Biochemist: The target is a bacterial DUF721 domain-containing protein, and the binder is an antibody Fv.

Target: MAIPISKAIEKMLRKMNIETTVRQWEVVALWDDIVGENIAKHTRADKISFGKLYVSVDTPVWRNELMFQKNDLLKKVNSRLYKTKIKEIVLR

Starting design: VH: QVQLVQSGAEVKKPGSSVKVSCKASGGIFIFYGFSWVRQAPGQGLEWMGGISLFFGEINYAQKFQGRVTITADESTSTAYMELSSLRSEDTAVYYCARGGKLSPSFGLGYWGRGTLVTVSS VL: DIQMTQSPSTLSASVGDRVTITCRASEGVSYKLAWYQQKPGKAPKLLIYKASWLQSGVPSRFSGSRSGTEFTLTISSLQPDDFATYYCQQSNSYPWTFGGGTKVEIK

The two are predicted to dock like this:
């Protein structure tokens, strides 16, 4: 389900013509909802740069665990995006 | 630099209203949620309510429901809190605060200096 | 409303001491717990979010942990700059609520 955008954001998008940047911010904002509590408490979505979503992970154990889930997480993220898809999740 | 600049101290009479402003700089205003937190002299912190322009949501603590109005103006990057029917117990420092991300799980990373509101007859 | 009970309310300590402050939630708040430091006349400063994540610019002697509904802030070696009042805050459910505070004083 797409998250509703307030009228204030719609007005800003038209003024700034920065839809791609705003949509990437939606992924960062919604990361916890997208991945669920168990992953969310160990992670932080930091930014999107050149099609890569950078995600900080609190421990090496969890970073290794999430490496096995990268493709599934990428699918979940991209299913929430309107147009521009993320190419890769970078765990750091 | 994120900065939250609040309006100046006010002295009010019981029964009146006060409106405190919080001008934000740093980042794009509509991507963040803003909270209002007060602290009476010698007391702890008390969350009053908050606004998220990104989601179009406003939430108030039940204690203040009906007396507090939180608004924001994206064109001036300013959040406002208005408290009506003031009593002496409303004497406090009123802080505006912003999260570092859109998620409430990141806590309130940026705070204004506070606005002292004194309610006396 | 979720009540956040902090203990102790006041704590006396010396520079170099290990200090532990606890905060218990009246019901589950998951990982959505923050710790703040406040000095007299100043706004609160965020130290810890998501129960254990250190805010940027906060010294590594600060750490946070969770066990069920009990949350702990630890200062591994107290420094002069750390004498202040500390608050926990849950953001799992509206209204967001703060603990009553713990004042850390010079022994």
């Amino acid at each position: 389900m797409a998250i509703p955008i307030s009228k204030a954001i719609e007005k800003m998008l038209r003024k700034m013509n920065i839809e791609t940047t705003v949509r990437q911010w939606e992924v960062v904002a919604l990361w916890d909802d997208i991945v669920g509590e168990n992953i969310a408490k160990h992670t932080r979505a930091d930014k999107i740069s050149f099609g890569k979503l950078y995600v900080s992970v609190d421990t090496p154990v969890w970073r290794n665990e999430l490496m096995f889930q990268k493709n599934d997480l990428l699918k979940k993220v991209n299913s929430r995006l309107y147009k521009t898809k993320i190419k890769e999740i970078v765990l750091r | 630099q994120v900065q939250l600049v609040q309006s100046g101290a006010e002295v009010k009479k019981p029964g009146s209203s006060v409106k405190v402003s919080c001008k934000a700089s740093g980042g794009i205003f509509i991507f963040y949620g803003f909270s209002w937190v007060r602290q009476a002299p010698g007391q702890g912190l008390e969350w009053m309510g908050g606004i998220s322009l990104f989601f179009g949501e406003i939430n108030y603590a039940q204690k203040f429901q009906g007396r507090v109005t939180i608004t924001a103006d994206e064109s001036t990057s300013t959040a406002y809190m208005e408290l009506s029917s003031l009593r002496s117990e409303d004497t406090a420092v009123y802080y505006c605060a912003r999260g570092g991300k859109l998620s409430p799980s990141f806590g309130l990373g940026y705070w204004g200096r506070g606005t002292l509101v004194t309610v006396s007859s | 409303d979720i009540q956040m009970t902090q203990s102790p309310s006041t704590l006396s300590a010396s520079v170099g001491d290990r200090v532990t402050i606890t905060c218990r939630a009246s019901e589950g708040v998951s990982y959505k717990l923050a710790w703040y430091q406040q000095k007299p006349g100043k706004a609160p400063k965020l130290l810890i979010y998501k129960a254990s994540w250190l805010q940027s610019g906060v010294p590594s002697r600060f750490s946070g942990s969770r066990s069920g509904t009990e949350f702990t802030l630890t200062i591994s070696s107290l420094q002069p700059d750390d004498f202040a009042t500390y608050y926990c805050q849950q953001s799992n459910s509206y209204p967001w609520t703060f603990g009553g505070g713990t004042k850390v004083e010079i022994k």

How does it sit?

Structural biologist: Numbering sequentially along each chain, heavy-chain Ile30 and Phe31 cover a hydrophobic patch formed by target Ile9, Met12, Val22 and Trp25. Light-chain Lys50 and Trp53 meet the more polar stretch around target Ala40 to Arg44. Every structure and outcome comes from a prediction model's assessment of the interface, with nothing measured in a lab.

Biochemist: What comes of proline in place of heavy-chain Leu53, phenylalanine in place of Lys101 and glycine in place of Leu102?

Structural biologist: The trial ranks better and becomes the baseline. Lys101 hydrogen-bonded to the backbone of target Asp46, whereas Phe101 lies against target Thr21, Gln24, Trp25 and Val28. Gly102 gives up leucine's packing on target Ala29, and Pro53 makes no lasting contact. Burying the ring plausibly helps, though no substitution is isolated.

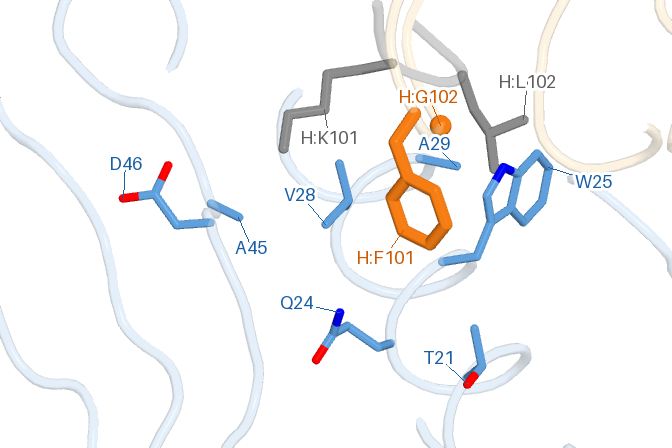
Heavy-chain Phe101 and Gly102 near target Trp25, Val28 and Asp46, with old side chains gray, new ones orange and target residues blue. Throughout, dashed lines are the polar contacts of just the one model drawn; the text goes by what most predictions agree on, which may be fewer bonds.

Biochemist: And leucine in place of light-chain Ser91?

Structural biologist: It scores above the baseline and is kept. Neither residue steadily touches the target, so contacts don't explain the gain.

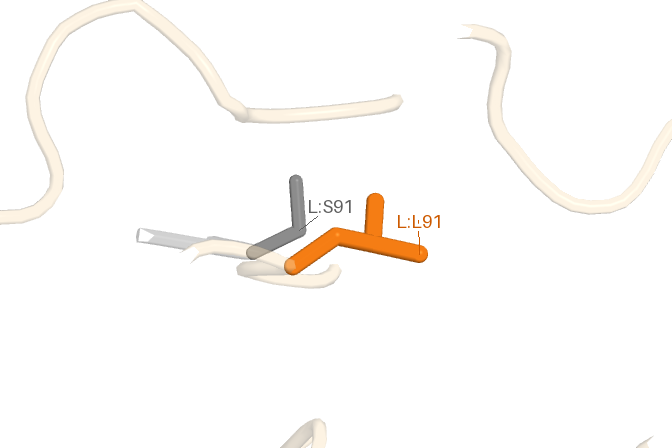
Leucine in place of light-chain Ser91, with no target residue close enough to draw.

Biochemist: How about tryptophan in place of heavy-chain Phe31, lysine in place of heavy-chain Gly102 and arginine in place of light-chain Lys32?

Structural biologist: Predicted binding is much weaker. Phe31 touched target Thr21, Val22 and Trp25, but the larger ring keeps only Trp25. Lys102 just grazes target Ala29, and Arg32 loses the lysine's salt bridge to target Asp32. Any of these could contribute.

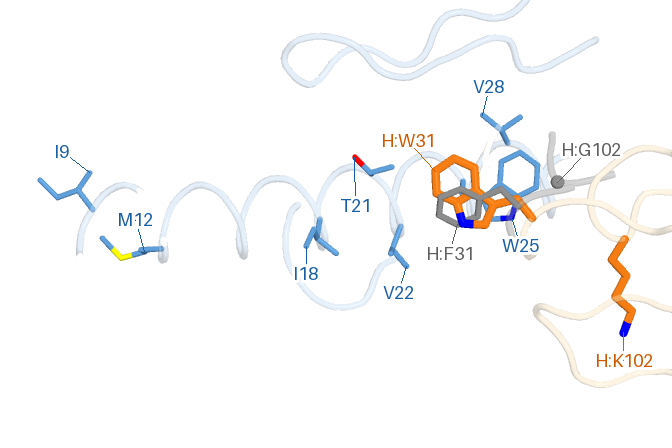
Heavy-chain Trp31 and Lys102 near target Thr21, Val22 and Trp25.

Biochemist: In the heavy chain, what about threonine in place of Gly99, proline in place of Gly100, leucine in place of Gly102 and glycine in place of Ser105?

Structural biologist: That ranks far lower, and the model cannot place the antibody reliably. These positions had little or no target contact, so replacing three glycines may disturb the loop presenting Phe101.

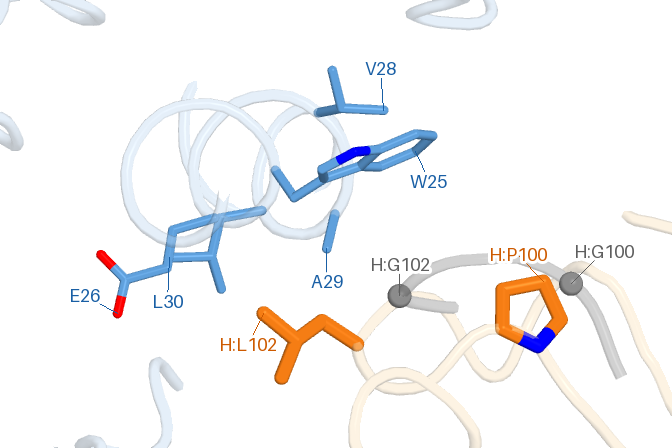
Heavy-chain Leu102 and Pro100 with target Trp25, Val28 and Ala29.

Biochemist: Suppose the heavy chain takes threonine in place of Ile30, tyrosine in place of Phe55 and leucine in place of Gly102?

Structural biologist: The set is computed to be strongly unfavorable, with no trustworthy pose. Phe55 rested on target Trp25, while Ile30 has no steady contact in this baseline. New hydroxyls near a hydrophobic surface could be costly, as could bulk at 102.

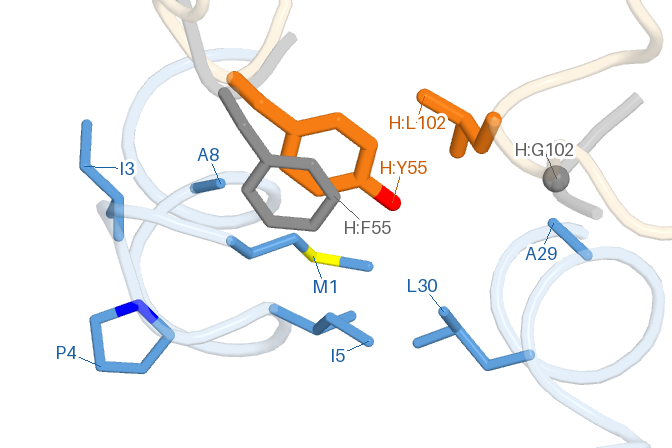
Heavy-chain Tyr55 and Leu102 with target Ile3, Ile5 and Ala29.

Biochemist: What does tryptophan in place of heavy-chain Phe101 do alone?

Structural biologist: It scores far below the baseline. The ring touches target Trp25 and Val28 but loses Thr21 and Gln24, and heavy-chain Phe106 comes off target Val28. New contacts elsewhere evidently don't compensate. I infer that this site is sensitive to ring size and shape.

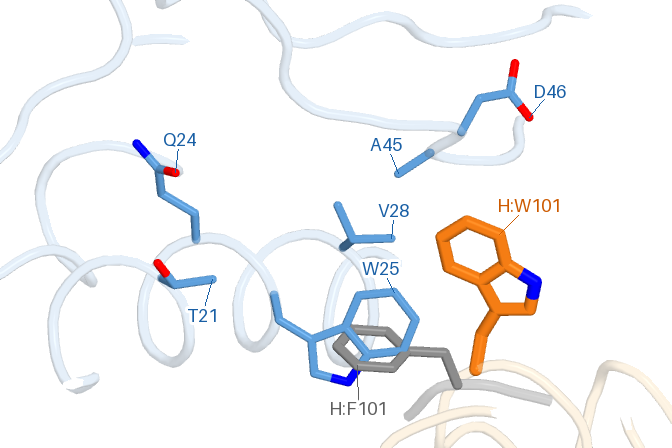
Tryptophan in place of heavy-chain Phe101, beside target Thr21, Gln24, Trp25 and Val28.

Biochemist: Take isoleucine in place of heavy-chain Phe54 and valine in place of Phe55, with lysine in place of light-chain Ser30 and serine in place of Tyr31.

Structural biologist: Predicted binding is stronger, making this the baseline. Both phenylalanines leaned on target Trp25. Their replacements still do, and Ile54 also reaches target Ile5 and Ile9, with a backbone hydrogen bond to Ser6. Light-chain Lys30 trades a hydrogen bond to target Glu37 for packing against it, while Ser31 gives up tyrosine's packing and its bond to target Asp32. Compact branched side chains may fit the hydrophobic patch better, but the credit can't be divided.

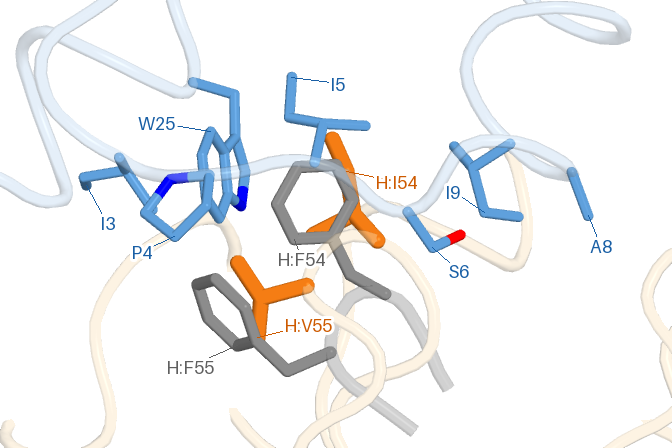
Heavy-chain Ile54 and Val55 near target Ile5, Ser6, Ile9 and Trp25.

Biochemist: What of glutamate in place of heavy-chain Phe31, asparagine in place of Gly102 and arginine in place of Ser103, plus arginine in place of light-chain Lys50?

Structural biologist: The trial ranks far worse, and its placement is uncertain. Glu31 puts a charge where a ring covered target Ile18, Thr21, Val22 and Trp25, a likely penalty. Arginine may also fail to reproduce Lys50's hydrogen bonds to the backbone of target Ala40 and Thr43.

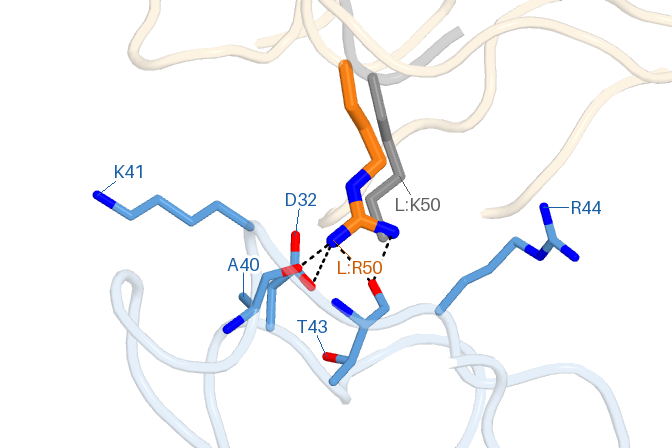
Arginine in place of light-chain Lys50, near target Asp32, Ala40 and Thr43.

Biochemist: And valine in place of heavy-chain Ile30, proline in place of Ile54 and leucine in place of Phe101?

Structural biologist: Predicted binding is far weaker, without a dependable pose. Ile30 now packs against target Ile9, Met12 and Leu13, and valine has less reach. Proline lacks a backbone NH, which might matter for the bond to target Ser6, and leucine lacks Phe101's flat face. Staying hydrophobic seems insufficient.

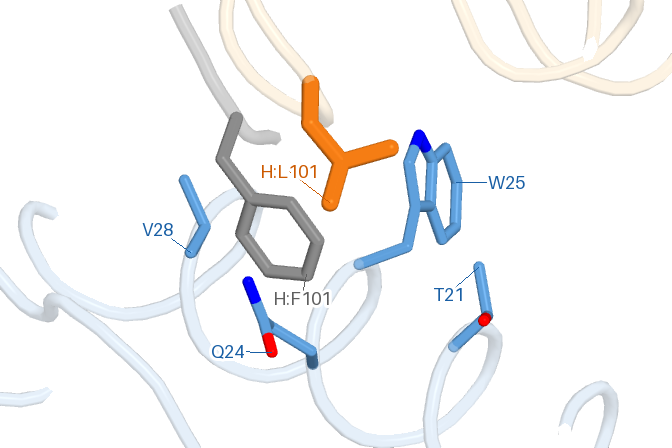
Leucine in place of heavy-chain Phe101, beside target Gln24, Trp25 and Val28.

Biochemist: How about phenylalanine in place of heavy-chain Val55 and leucine in place of Gly102, with serine in place of light-chain Lys30 and valine in place of Leu33?

Structural biologist: It ranks much lower, and no convincing arrangement emerges. Val55 touched target Trp25 and Lys30 touched target Glu37, while Leu33 had no steady contact. Three substitutions restore starting residues, so their effect may depend on their neighbors.

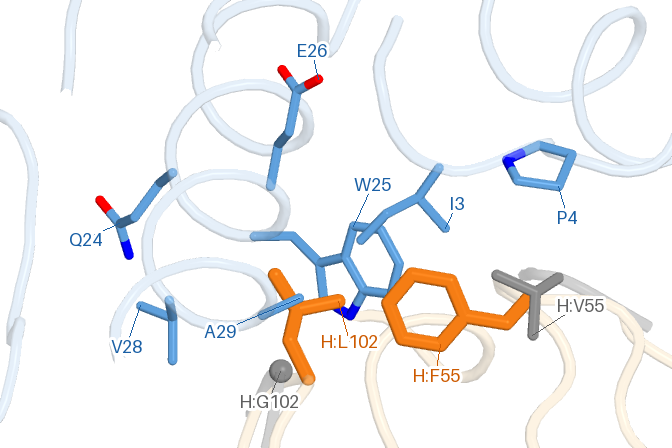
Heavy-chain Phe55 and Leu102, laid onto the earlier design's pose, near target Trp25 and Ala29.

Biochemist: What happens with alanine in place of heavy-chain Ile28, isoleucine in place of Gly102, histidine in place of Ser103 and tryptophan in place of light-chain Lys30?

Structural biologist: The combination is computed to be highly unfavorable, with the pose unresolved. Alanine shortens a side chain that met target Ile18, and tryptophan removes a positive charge beside target Glu37. Gly102 and Ser103 only brushed target Val28, so larger residues might crowd that helix.

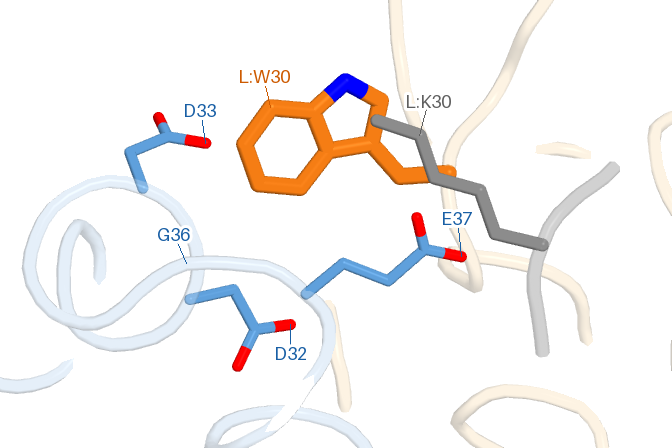
Tryptophan in place of light-chain Lys30, near target Asp33 and Glu37.

Biochemist: Consider aspartate in place of heavy-chain Phe31, leucine in place of Ile54 and leucine in place of Phe106.

Structural biologist: This scores well below the baseline, and the antibody shifts. Asp31 scarcely reaches the patch phenylalanine covered. Leu54 leaves target Ile5, Ser6 and Ile9 to lie on Thr21, Val22 and Trp25, while Leu106 keeps target Arg44 but loses Val28. New light-chain salt bridges apparently can't offset the lost packing.

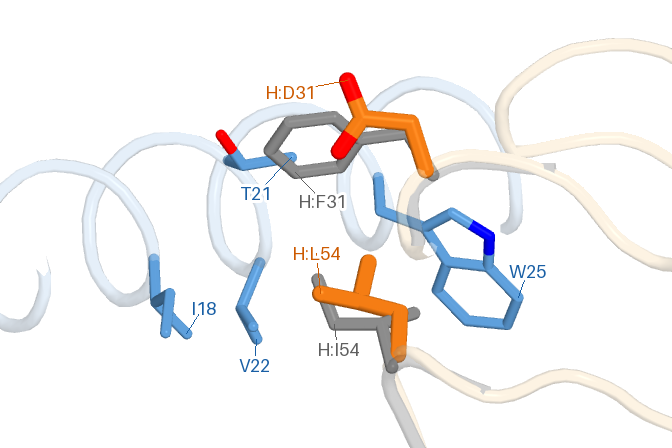
Heavy-chain Leu54 and Asp31 near target Thr21, Val22 and Trp25, with the old binder laid onto the new pose.

Biochemist: What about arginine in place of light-chain Lys32 by itself?

Structural biologist: It ranks about level, so lysine stays. Both form a salt bridge with target Asp32, suggesting either positive side chain serves. That points toward the heavy-chain substitutions in the earlier trial containing Arg32, though the baseline differed then.

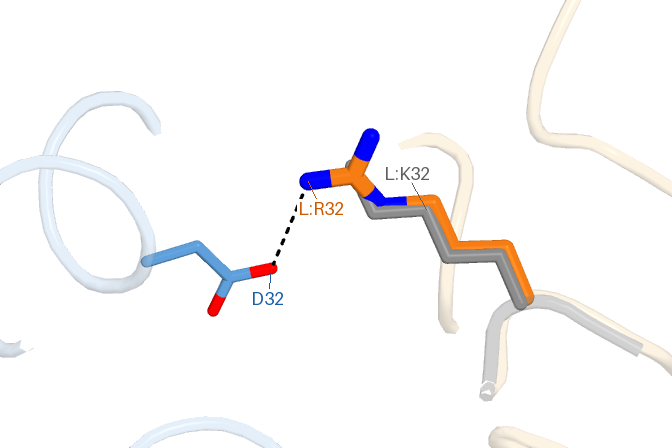
Arginine in place of light-chain Lys32, beside target Asp32.

Biochemist: And asparagine in place of heavy-chain Phe31, leucine in place of Ile54 and aspartate in place of Phe101?

Structural biologist: Predicted binding is much weaker, and the pose moves. Asn31 hydrogen-bonds to target Asn17 and Thr21 instead of covering Trp25, Leu54 again leaves target Ile5 and Ile9, and Asp101 merely skims target Gln24. Light-chain Lys50 and Trp53 also lose bonds to the target backbone. Polar side chains seem poor replacements for these rings.

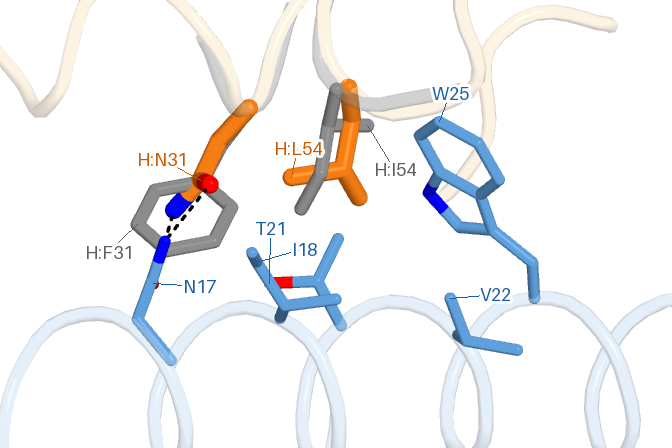
Heavy-chain Leu54 and Asn31 near target Asn17, Thr21 and Trp25, with the old binder laid onto the new pose.

Biochemist: What does valine in place of light-chain Lys50 do?

Structural biologist: Alone, it ranks far worse and leaves no reliable pose. Valine's side chain cannot donate lysine's hydrogen bonds to the backbone of target Ala40 and Thr43, which probably anchor the light chain.

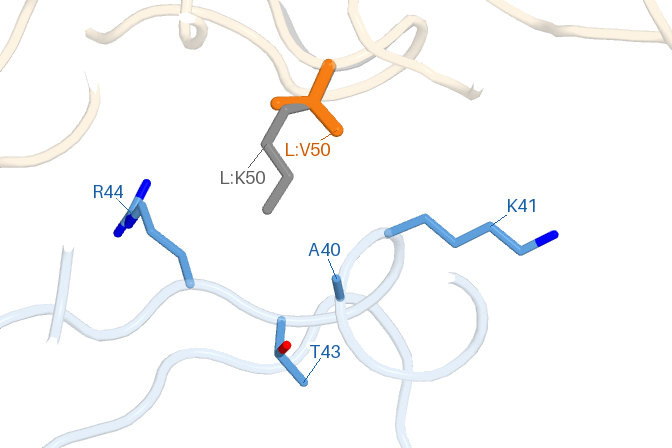
Valine in place of light-chain Lys50, laid onto the earlier design's pose, near target Ala40 and Thr43.

Biochemist: Which design is best overall?

Structural biologist: The one carrying heavy-chain Pro53, Ile54, Val55, Phe101 and Gly102 with light-chain Lys30, Ser31 and Leu91. It ranks far above the start, with moderate confidence in its predicted interface.

Final design: VH: QVQLVQSGAEVKKPGSSVKVSCKASGGIFIFYGFSWVRQAPGQGLEWMGGISPIVGEINYAQKFQGRVTITADESTSTAYMELSSLRSEDTAVYYCARGGFGSPSFGLGYWGRGTLVTVSS VL: DIQMTQSPSTLSASVGDRVTITCRASEGVKSKLAWYQQKPGKAPKLLIYKASWLQSGVPSRFSGSRSGTEFTLTISSLQPDDFATYYCQQLNSYPWTFGGGTKVEIK

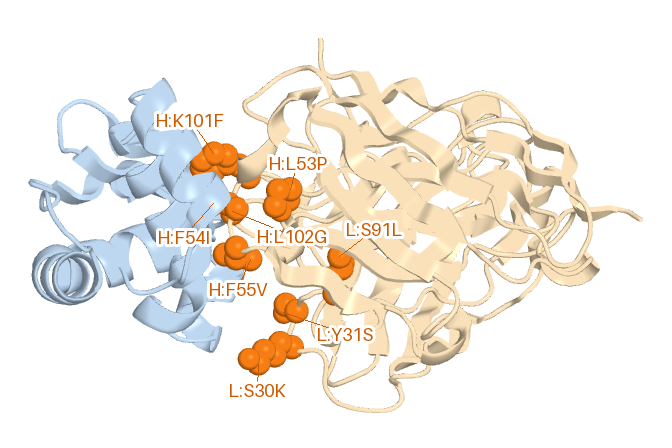
The whole final complex, target pale blue and binder pale orange, with side chains that differ from the start as orange spheres.

Biochemist: So what does this target want from a binder?

Structural biologist: The predictions favor closely fitted hydrophobic side chains around target Trp25: phenylalanine at heavy-chain 31 and 101, with branched Ile30, Ile54 and Val55 over the adjoining patch and Phe106 on target Val28. On the polar side, they favor light-chain Lys50 bonding to the target backbone, Trp53 lying along target His42 to Arg44, and a positive charge at light-chain 32 facing target Asp32.

Single substitutions argue most clearly against tryptophan at heavy-chain 101 and valine at light-chain 50. Combined trials also discourage polar or charged replacements for the heavy-chain phenylalanines at 31 and 101, and bulk at heavy-chain 102, although glycine there is never tested in isolation.